Researcher: Which surface of the target does this nanobody cover?

Modeller: The target is a LytTR family DNA-binding domain-containing protein from Lactobacillaceae. The nanobody lies across a short strand, neighbouring loops and the end of the C-terminal helix, with a charged patch to one side. All structures and binding outcomes here are computed, and none is measured.

Researcher: The target sequence is: MAEKQNEAAAYHRENLFSYKIGPRFFSLPLKEVVYLYTEKENPGHINLLAVTRKVTFPGNLNALEAQYPMLFRCDKSYLVNLSNIANYDSKTRSLSFIDGSEAKVSFRKSRELVAKLKQMM

The starting nanobody, numbered sequentially rather than by an antibody scheme, is: QVQLQESGGGLVQAGGSLRLSCAASGTTVSINPSGWYRQAPGKEREFVAAIYKDGSTLYADSVKGRFTISRDNAKNTVYLQMNSLKPEDTAVYYCAVVVMSRGDNLFGMYWGQGTQVTVSS

Predicted starting complex, target first:
């Protein structure tokens, strides 16, 4: 009984995205993540776009890519959650997501993306 | 031809409840992500709730704890139970399904015509 409850709680927590701002830790269900991105004018920081929140925290996109292998690096500056895809236009290499947001896919990553999308089918 | 037909909208007093239905044809809701969106006059369409193939769900913060998405695979229908309604929930509610195209690289999101929900104070 207690073991079953602990396994359910652990499963829920294991599907979390976590970040830190100063000494504080934050988390959200991984399914809420739409994408993570960087901007040239704010180096050393990651912008998280989730369905429920937008937040900026110190971090490194390469490190996050390694930590969250279910996220896809569609561009040098973008790490996206394909579980939340709404559409992909291969001619413009534009992804759109269930929250209406968009991300561009670099030419170099487009073939890999298409292969991933076919596997999801 | 994917067709989505919403029903169950109407006028309700604040604090009341409504249940929206989305009957789908030309696609299967048990294998394609489905969701609800809403658009108030003068505002952009916003995400409300989604249900995935595995039965897991996702909600916008503004509706968490008040709205519940579910589906009936036998009827090929997605539902949105809306409790504790507030005037700010007033909007046209749209059902959507993300259909994975066979034999190409594209996803497609299909929309219903919408059903009006009006919450009076």
């Amino acid at each position: 009984m207690a073991e079953k409850q602990n396994e359910a709680a652990a499963y829920h927590r294991e599907n979390l995205f976590s970040y830190k701002i100063g000494p504080r830790f934050f988390s959200l269900p991984l399914k809420e993540v739409v994408y993570l991105y960087t901007e040239k004018e704010n180096p050393g920081h990651i912008n998280l776009l989730a369905v429920t929140r937008k937040v900026t925290f110190p971090g490194n996109l390469n490190a996050l890519e390694a930590q969250y292998p279910m996220l896809f690096r569609c561009d040098k500056s973008y790490l996206v959650n394909l579980s939340n895809i709404a559409n992909y236009d291969s001619k413009t290499r534009s992804l759109s997501f269930i929250d209406g947001s968009e991300a561009k896919v670099s030419f170099r990553k487009s073939r890999e993306l298409v292969a991933k999308l076919k596997q999801m089918m | 031809q994917v067709q989505l037909q919403e029903s169950g909208g109407g006028l309700v007093q604040a604090g009341g409840s409504l249940r929206l239905s989305c009957a789908a044809s030309g696609t299967t809701v048990s294998i394609n992500p489905s969701g609800w969106y809403r658009q108030a006059p003068g505002k952009e369409r916003e995400f409300v709730a989604a249900i995935y193939k595995d039965g897991s769900t996702l909600y916008a913060d503004s509706v968490k704890g008040r709205f519940t998405i579910s589906r009936d695979n036998a009827k090929n229908t997605v539902y949105l139970q809306m409790n504790s309604l507030k005037p700010e929930d007033t909007a046209v509610y749209y059902c959507a399904v993300v259909v994975m195209s066979r034999g190409d690289n594209l996803f497609g999101m299909y929309w219903g015509q919408g059903t009006q929900v009006t919450v009076s104070s």

Is Y52W+F107V tolerated without loss of affinity?

Modeller: No, predicted affinity falls sharply. In the starting design, our baseline, Y52 in CDR2 hydrogen-bonds to target N84, and F107 in CDR3 rests against target I85 and L117. The variant has no reliable bound arrangement. Tryptophan removes a hydroxyl and adds bulk while valine removes a ring, and this step cannot separate their effects.

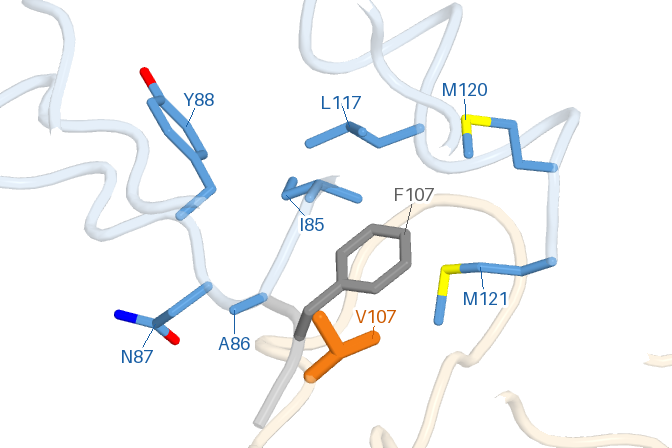
F107V laid onto the earlier pose, with the old side chain gray, the new one orange, and target residues including I85, Y88 and L117 blue. These views use one predicted model apiece and draw its polar contacts as dashes; the discussion ignores those that don't recur across predictions.

Researcher: Tighter or looser binding after M100W?

Modeller: Neither, really, in the prediction. M100 in CDR3 touches target M121, and tryptophan extends that contact to I85, L117 and M120. Covering more of this hydrophobic patch brings no clear benefit here, so the baseline keeps methionine.

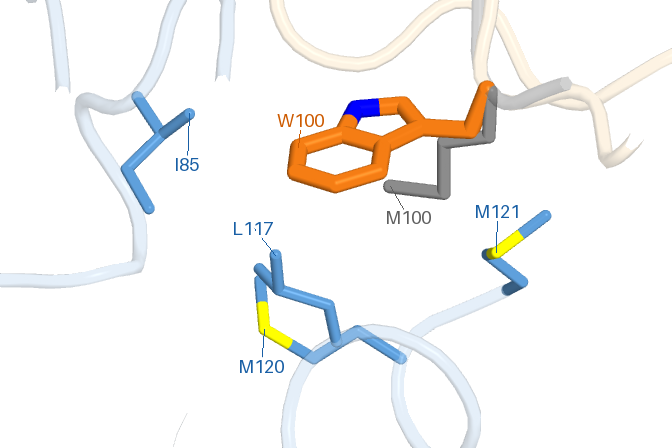
M100W beside target I85, L117, M120 and M121.

Researcher: Quick sanity check on L58D: gain, loss, or wash?

Modeller: A large predicted loss. L58 in CDR2 lies against target K31, E32 and V51, and with aspartate the nanobody cannot be placed confidently. A carboxylate probably suits neither nonpolar V51 nor negatively charged E32. Leucine stays.

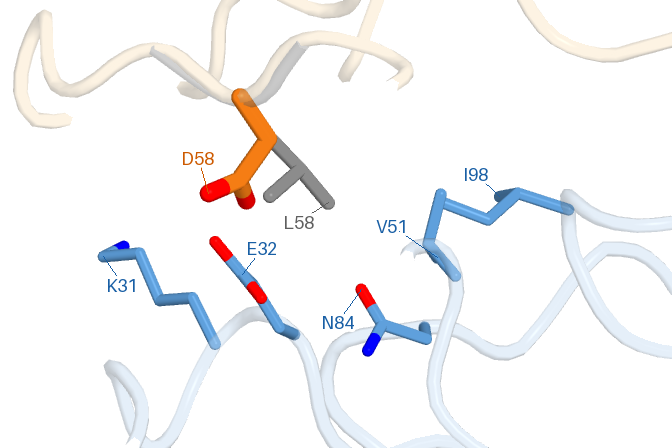
L58D laid onto the earlier pose, near target K31, E32 and V51.

Researcher: Does affinity hold up with L106Q?

Modeller: No, modelled affinity drops, and the baseline stands. L106 in CDR3 leans on the ring of target Y88, in the strand. Glutamine may be a poorer partner for that ring, though the variant's placement is too uncertain to tell.

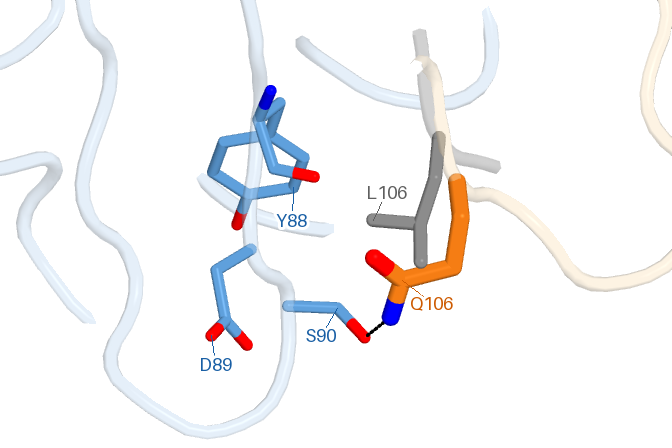
L106Q with target Y88, D89 and S90.

Researcher: Tighter or looser with L106T?

Modeller: Looser, as computed, again without a dependable pose. Threonine is shorter and branches close to the backbone, so it may fail to reproduce leucine's contact with target Y88. It is not carried forward.

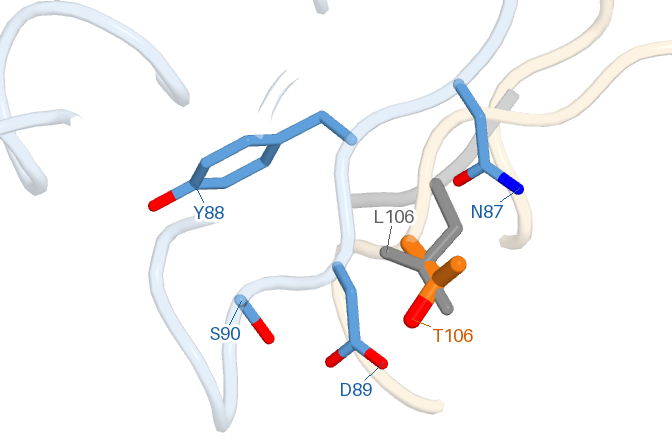
L106T with target N87, Y88, D89 and S90.

Researcher: Is D54E+L58F a gain, a loss, or a wash?

Modeller: A predicted loss, so both CDR2 substitutions are dropped. D54 has no consistent target contact, whereas L58 sits against target K31, E32 and V51. A rigid ring might fit poorly there, but the new contacts are unresolved and neither substitution is tested alone.

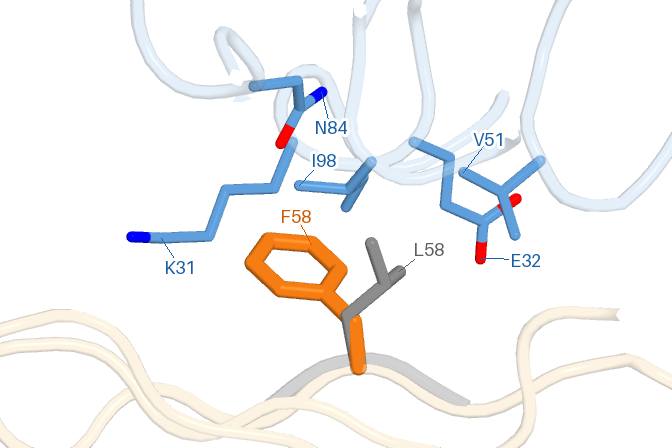
L58F laid onto the earlier pose, near target K31, E32 and V51.

Researcher: Is G108P tolerated without loss of affinity?

Modeller: No, expected affinity is much lower, and glycine stays. G108 in CDR3 only grazes target A86 and N87, and the proline variant finds no convincing placement. Proline restricts the backbone and lacks an amide hydrogen, which could disturb how the loop follows the target strand.

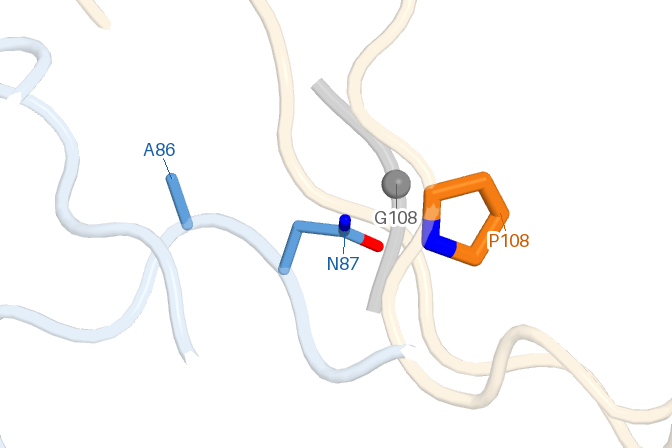
G108P next to target A86 and N87.

Researcher: Does F107R make binding tighter or looser?

Modeller: Looser, by prediction, leaving the baseline unchanged. The phenylalanine contacts target I85 and L117, both hydrophobic. Arginine's contacts cannot be read with confidence, but bringing a charge into that patch is probably costly.

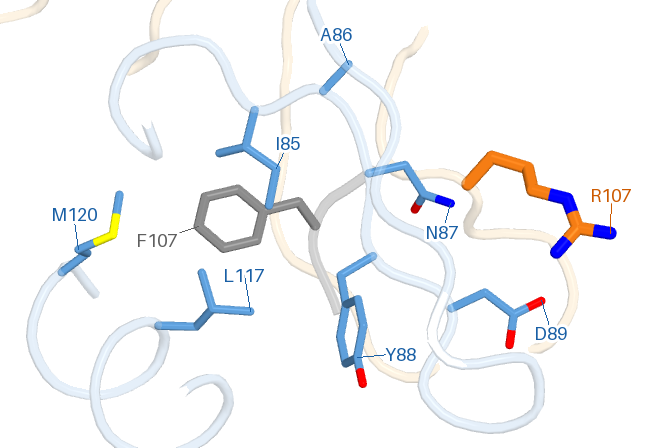
F107R laid onto the earlier pose, with target residues including I85, Y88 and L117.

Researcher: And N32L: gain, loss, or wash?

Modeller: A predicted gain, and it becomes the baseline. Neither asparagine nor leucine at this CDR1 position touches the target consistently at this step, so local contacts don't explain it. Elsewhere, binder D104 gains a backbone hydrogen bond to target S90 and a salt bridge with K91, while binder M109 meets target I98 and binder F47 leaves it. The effect may be indirect, through how the loops settle.

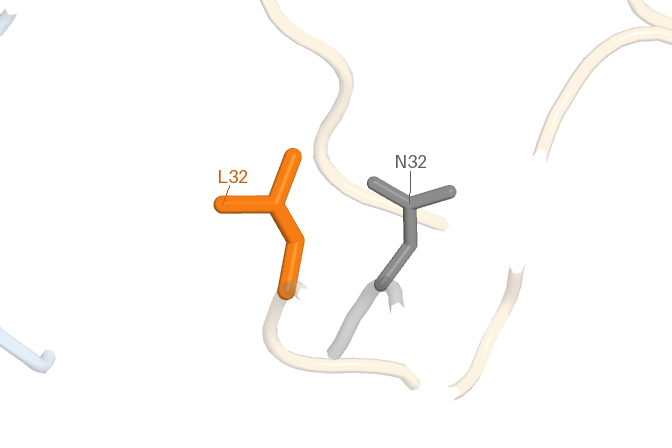
N32L, with no target residue close enough to be drawn.

Researcher: Is F107V tolerated by itself on this baseline?

Modeller: Yes, and predicted affinity even improves, so it is kept. F107 by now touches target I85, N87 and L117. Valine retains I85 and N87, exchanges L117 for Y88, and forms a backbone-to-backbone hydrogen bond with Y88. Binder M100 also reaches target L117, while the D104 salt bridge to target K91 disappears.

Valine favors an extended backbone, which plausibly helps CDR3 pair with the strand. This casts suspicion on Y52W in the first step, although the baseline differs too.

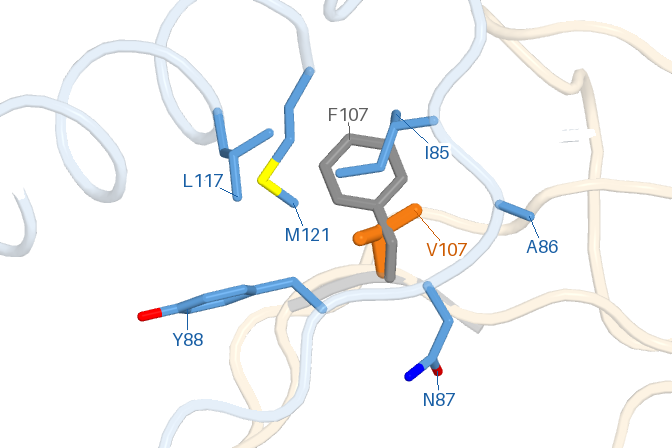
F107V among target I85, N87, Y88 and L117.

Researcher: Tighter or looser binding after L58S+N105R?

Modeller: Much looser in the prediction, and neither is retained. Binder L58 covers target E32 and V51, and N105 in CDR3 touches target Y88. The variant has no trustworthy pose. Serine gives up nonpolar surface and arginine adds length and charge, so either or both could be responsible.

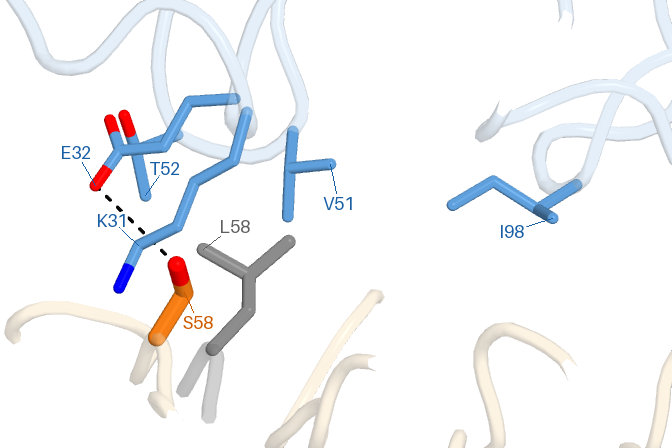
L58S near target K31, E32, V51 and T52.

Researcher: Quick check on Y52T: gain, loss, or wash?

Modeller: A large computed loss, so tyrosine remains. Y52 lies against target K31 and hydrogen-bonds to N84. Threonine also has a hydroxyl, but is probably too short to do both jobs. Where this variant would sit is unclear.

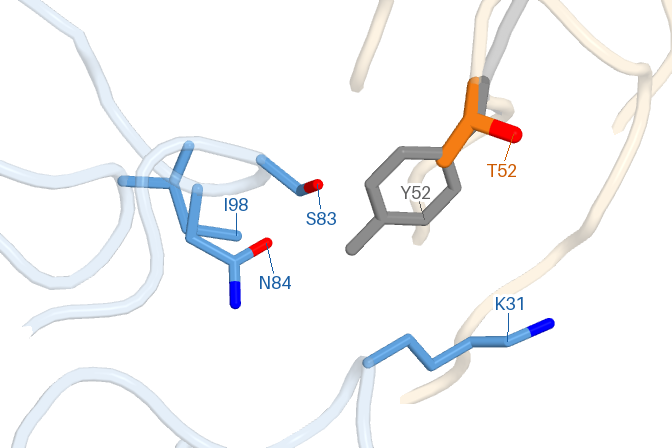
Y52T laid onto the earlier pose, near target K31, S83 and N84.

Researcher: Can the nanobody take S56R without losing affinity?

Modeller: No, modelled affinity drops steeply, and the baseline holds. S56 in CDR2 sits against target K31 and hydrogen-bonds to it. With arginine, no clear binding arrangement emerges. A long, positive side chain could both crowd and repel that lysine.

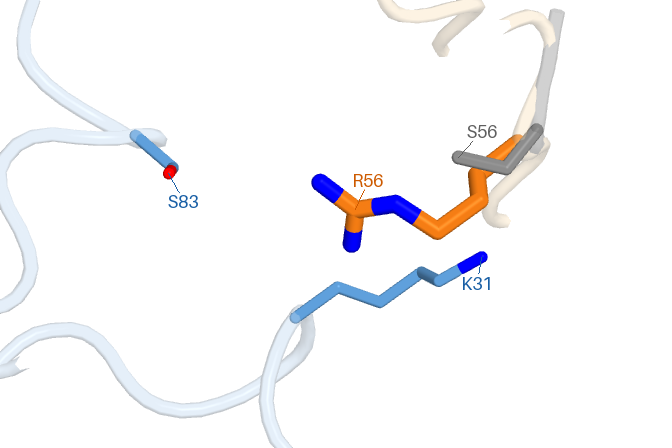
S56R laid onto the earlier pose, beside target K31 and S83.

Researcher: Tighter or looser after L106K?

Modeller: Tighter, as predicted, and lysine joins the baseline. L106 at this stage rests on target V114 and L117 in the helix. Lysine instead lies along target D89 and forms a salt bridge with it. New packing also appears between binder Y52 and target N84, binder V98 and target I85, and binder N105 and target V114.

Charge pairing may supply what glutamine and threonine cannot, though those substitutions belong to an earlier baseline.

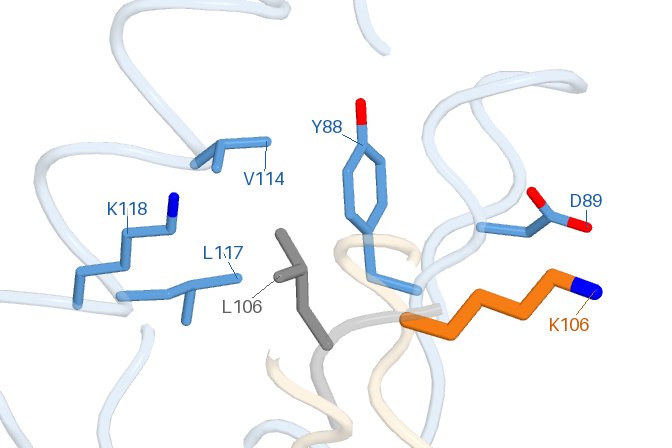
L106K with target Y88, D89, V114 and L117.

Researcher: Gain, loss, or wash for M100W+G108H?

Modeller: A predicted gain, and both are kept. Tryptophan covers the same target residues as the methionine it replaces: L117, K118 and M121. Histidine hydrogen-bonds to target N87, where glycine only brushes A86 and N87. Meanwhile, binder I31 loses contact with target M121, binder V98 leaves target I85, and binder N105 loses a hydrogen bond to target K118.

The histidine's bond is an appealing explanation, since M100W alone makes little difference to the starting design, but nothing isolates either substitution on this baseline.

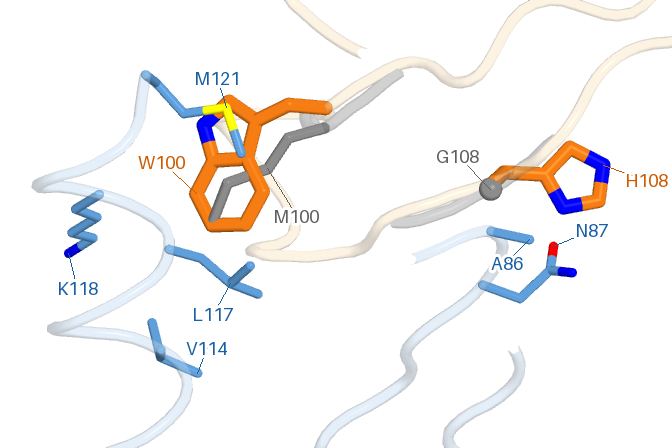
M100W+G108H with target residues including N87, L117, K118 and M121.

Researcher: Which design is best overall?

Modeller: The one carrying N32L+M100W+L106K+F107V+G108H. It is predicted to bind far better than the start, with a confidently modelled interface. Its sequence is: QVQLQESGGGLVQAGGSLRLSCAASGTTVSILPSGWYRQAPGKEREFVAAIYKDGSTLYADSVKGRFTISRDNAKNTVYLQMNSLKPEDTAVYYCAVVVWSRGDNKVHMYWGQGTQVTVSS

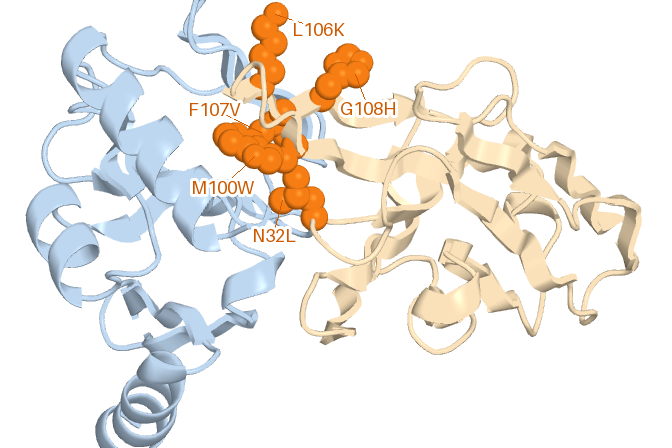
The whole final complex, with the target pale blue, the binder pale orange, and side chains that differ from the start as orange spheres.

Researcher: What does this target want from a binder?

Modeller: The predictions favor a CDR3 that pairs with the target strand, with backbone hydrogen bonds from binder V107 to target Y88 and from binder M109 to target A86. Along that stretch they favor a long, positive side chain at 106 for target D89 and a compact hydrophobic one at 107. A hydrogen-bonding residue at 108 for target N87 does well together with a large nonpolar one at 100 against the end of the helix. Leucine is favored at 32, where it ultimately touches target M121.

In CDR2, they favor keeping tyrosine at 52 for target K31 and N84, a small polar residue at 56, and leucine at 58 against target E32 and V51, though only L58D probes that position alone. Framework Y37, F47 and D61 contact target I98, V51 and T52 respectively, but no step tests them.

The predictions argue against threonine at 52, a negative charge at 58, arginine at 56 or 107, proline at 108 and, at least on the starting design, neutral polar residues at 106.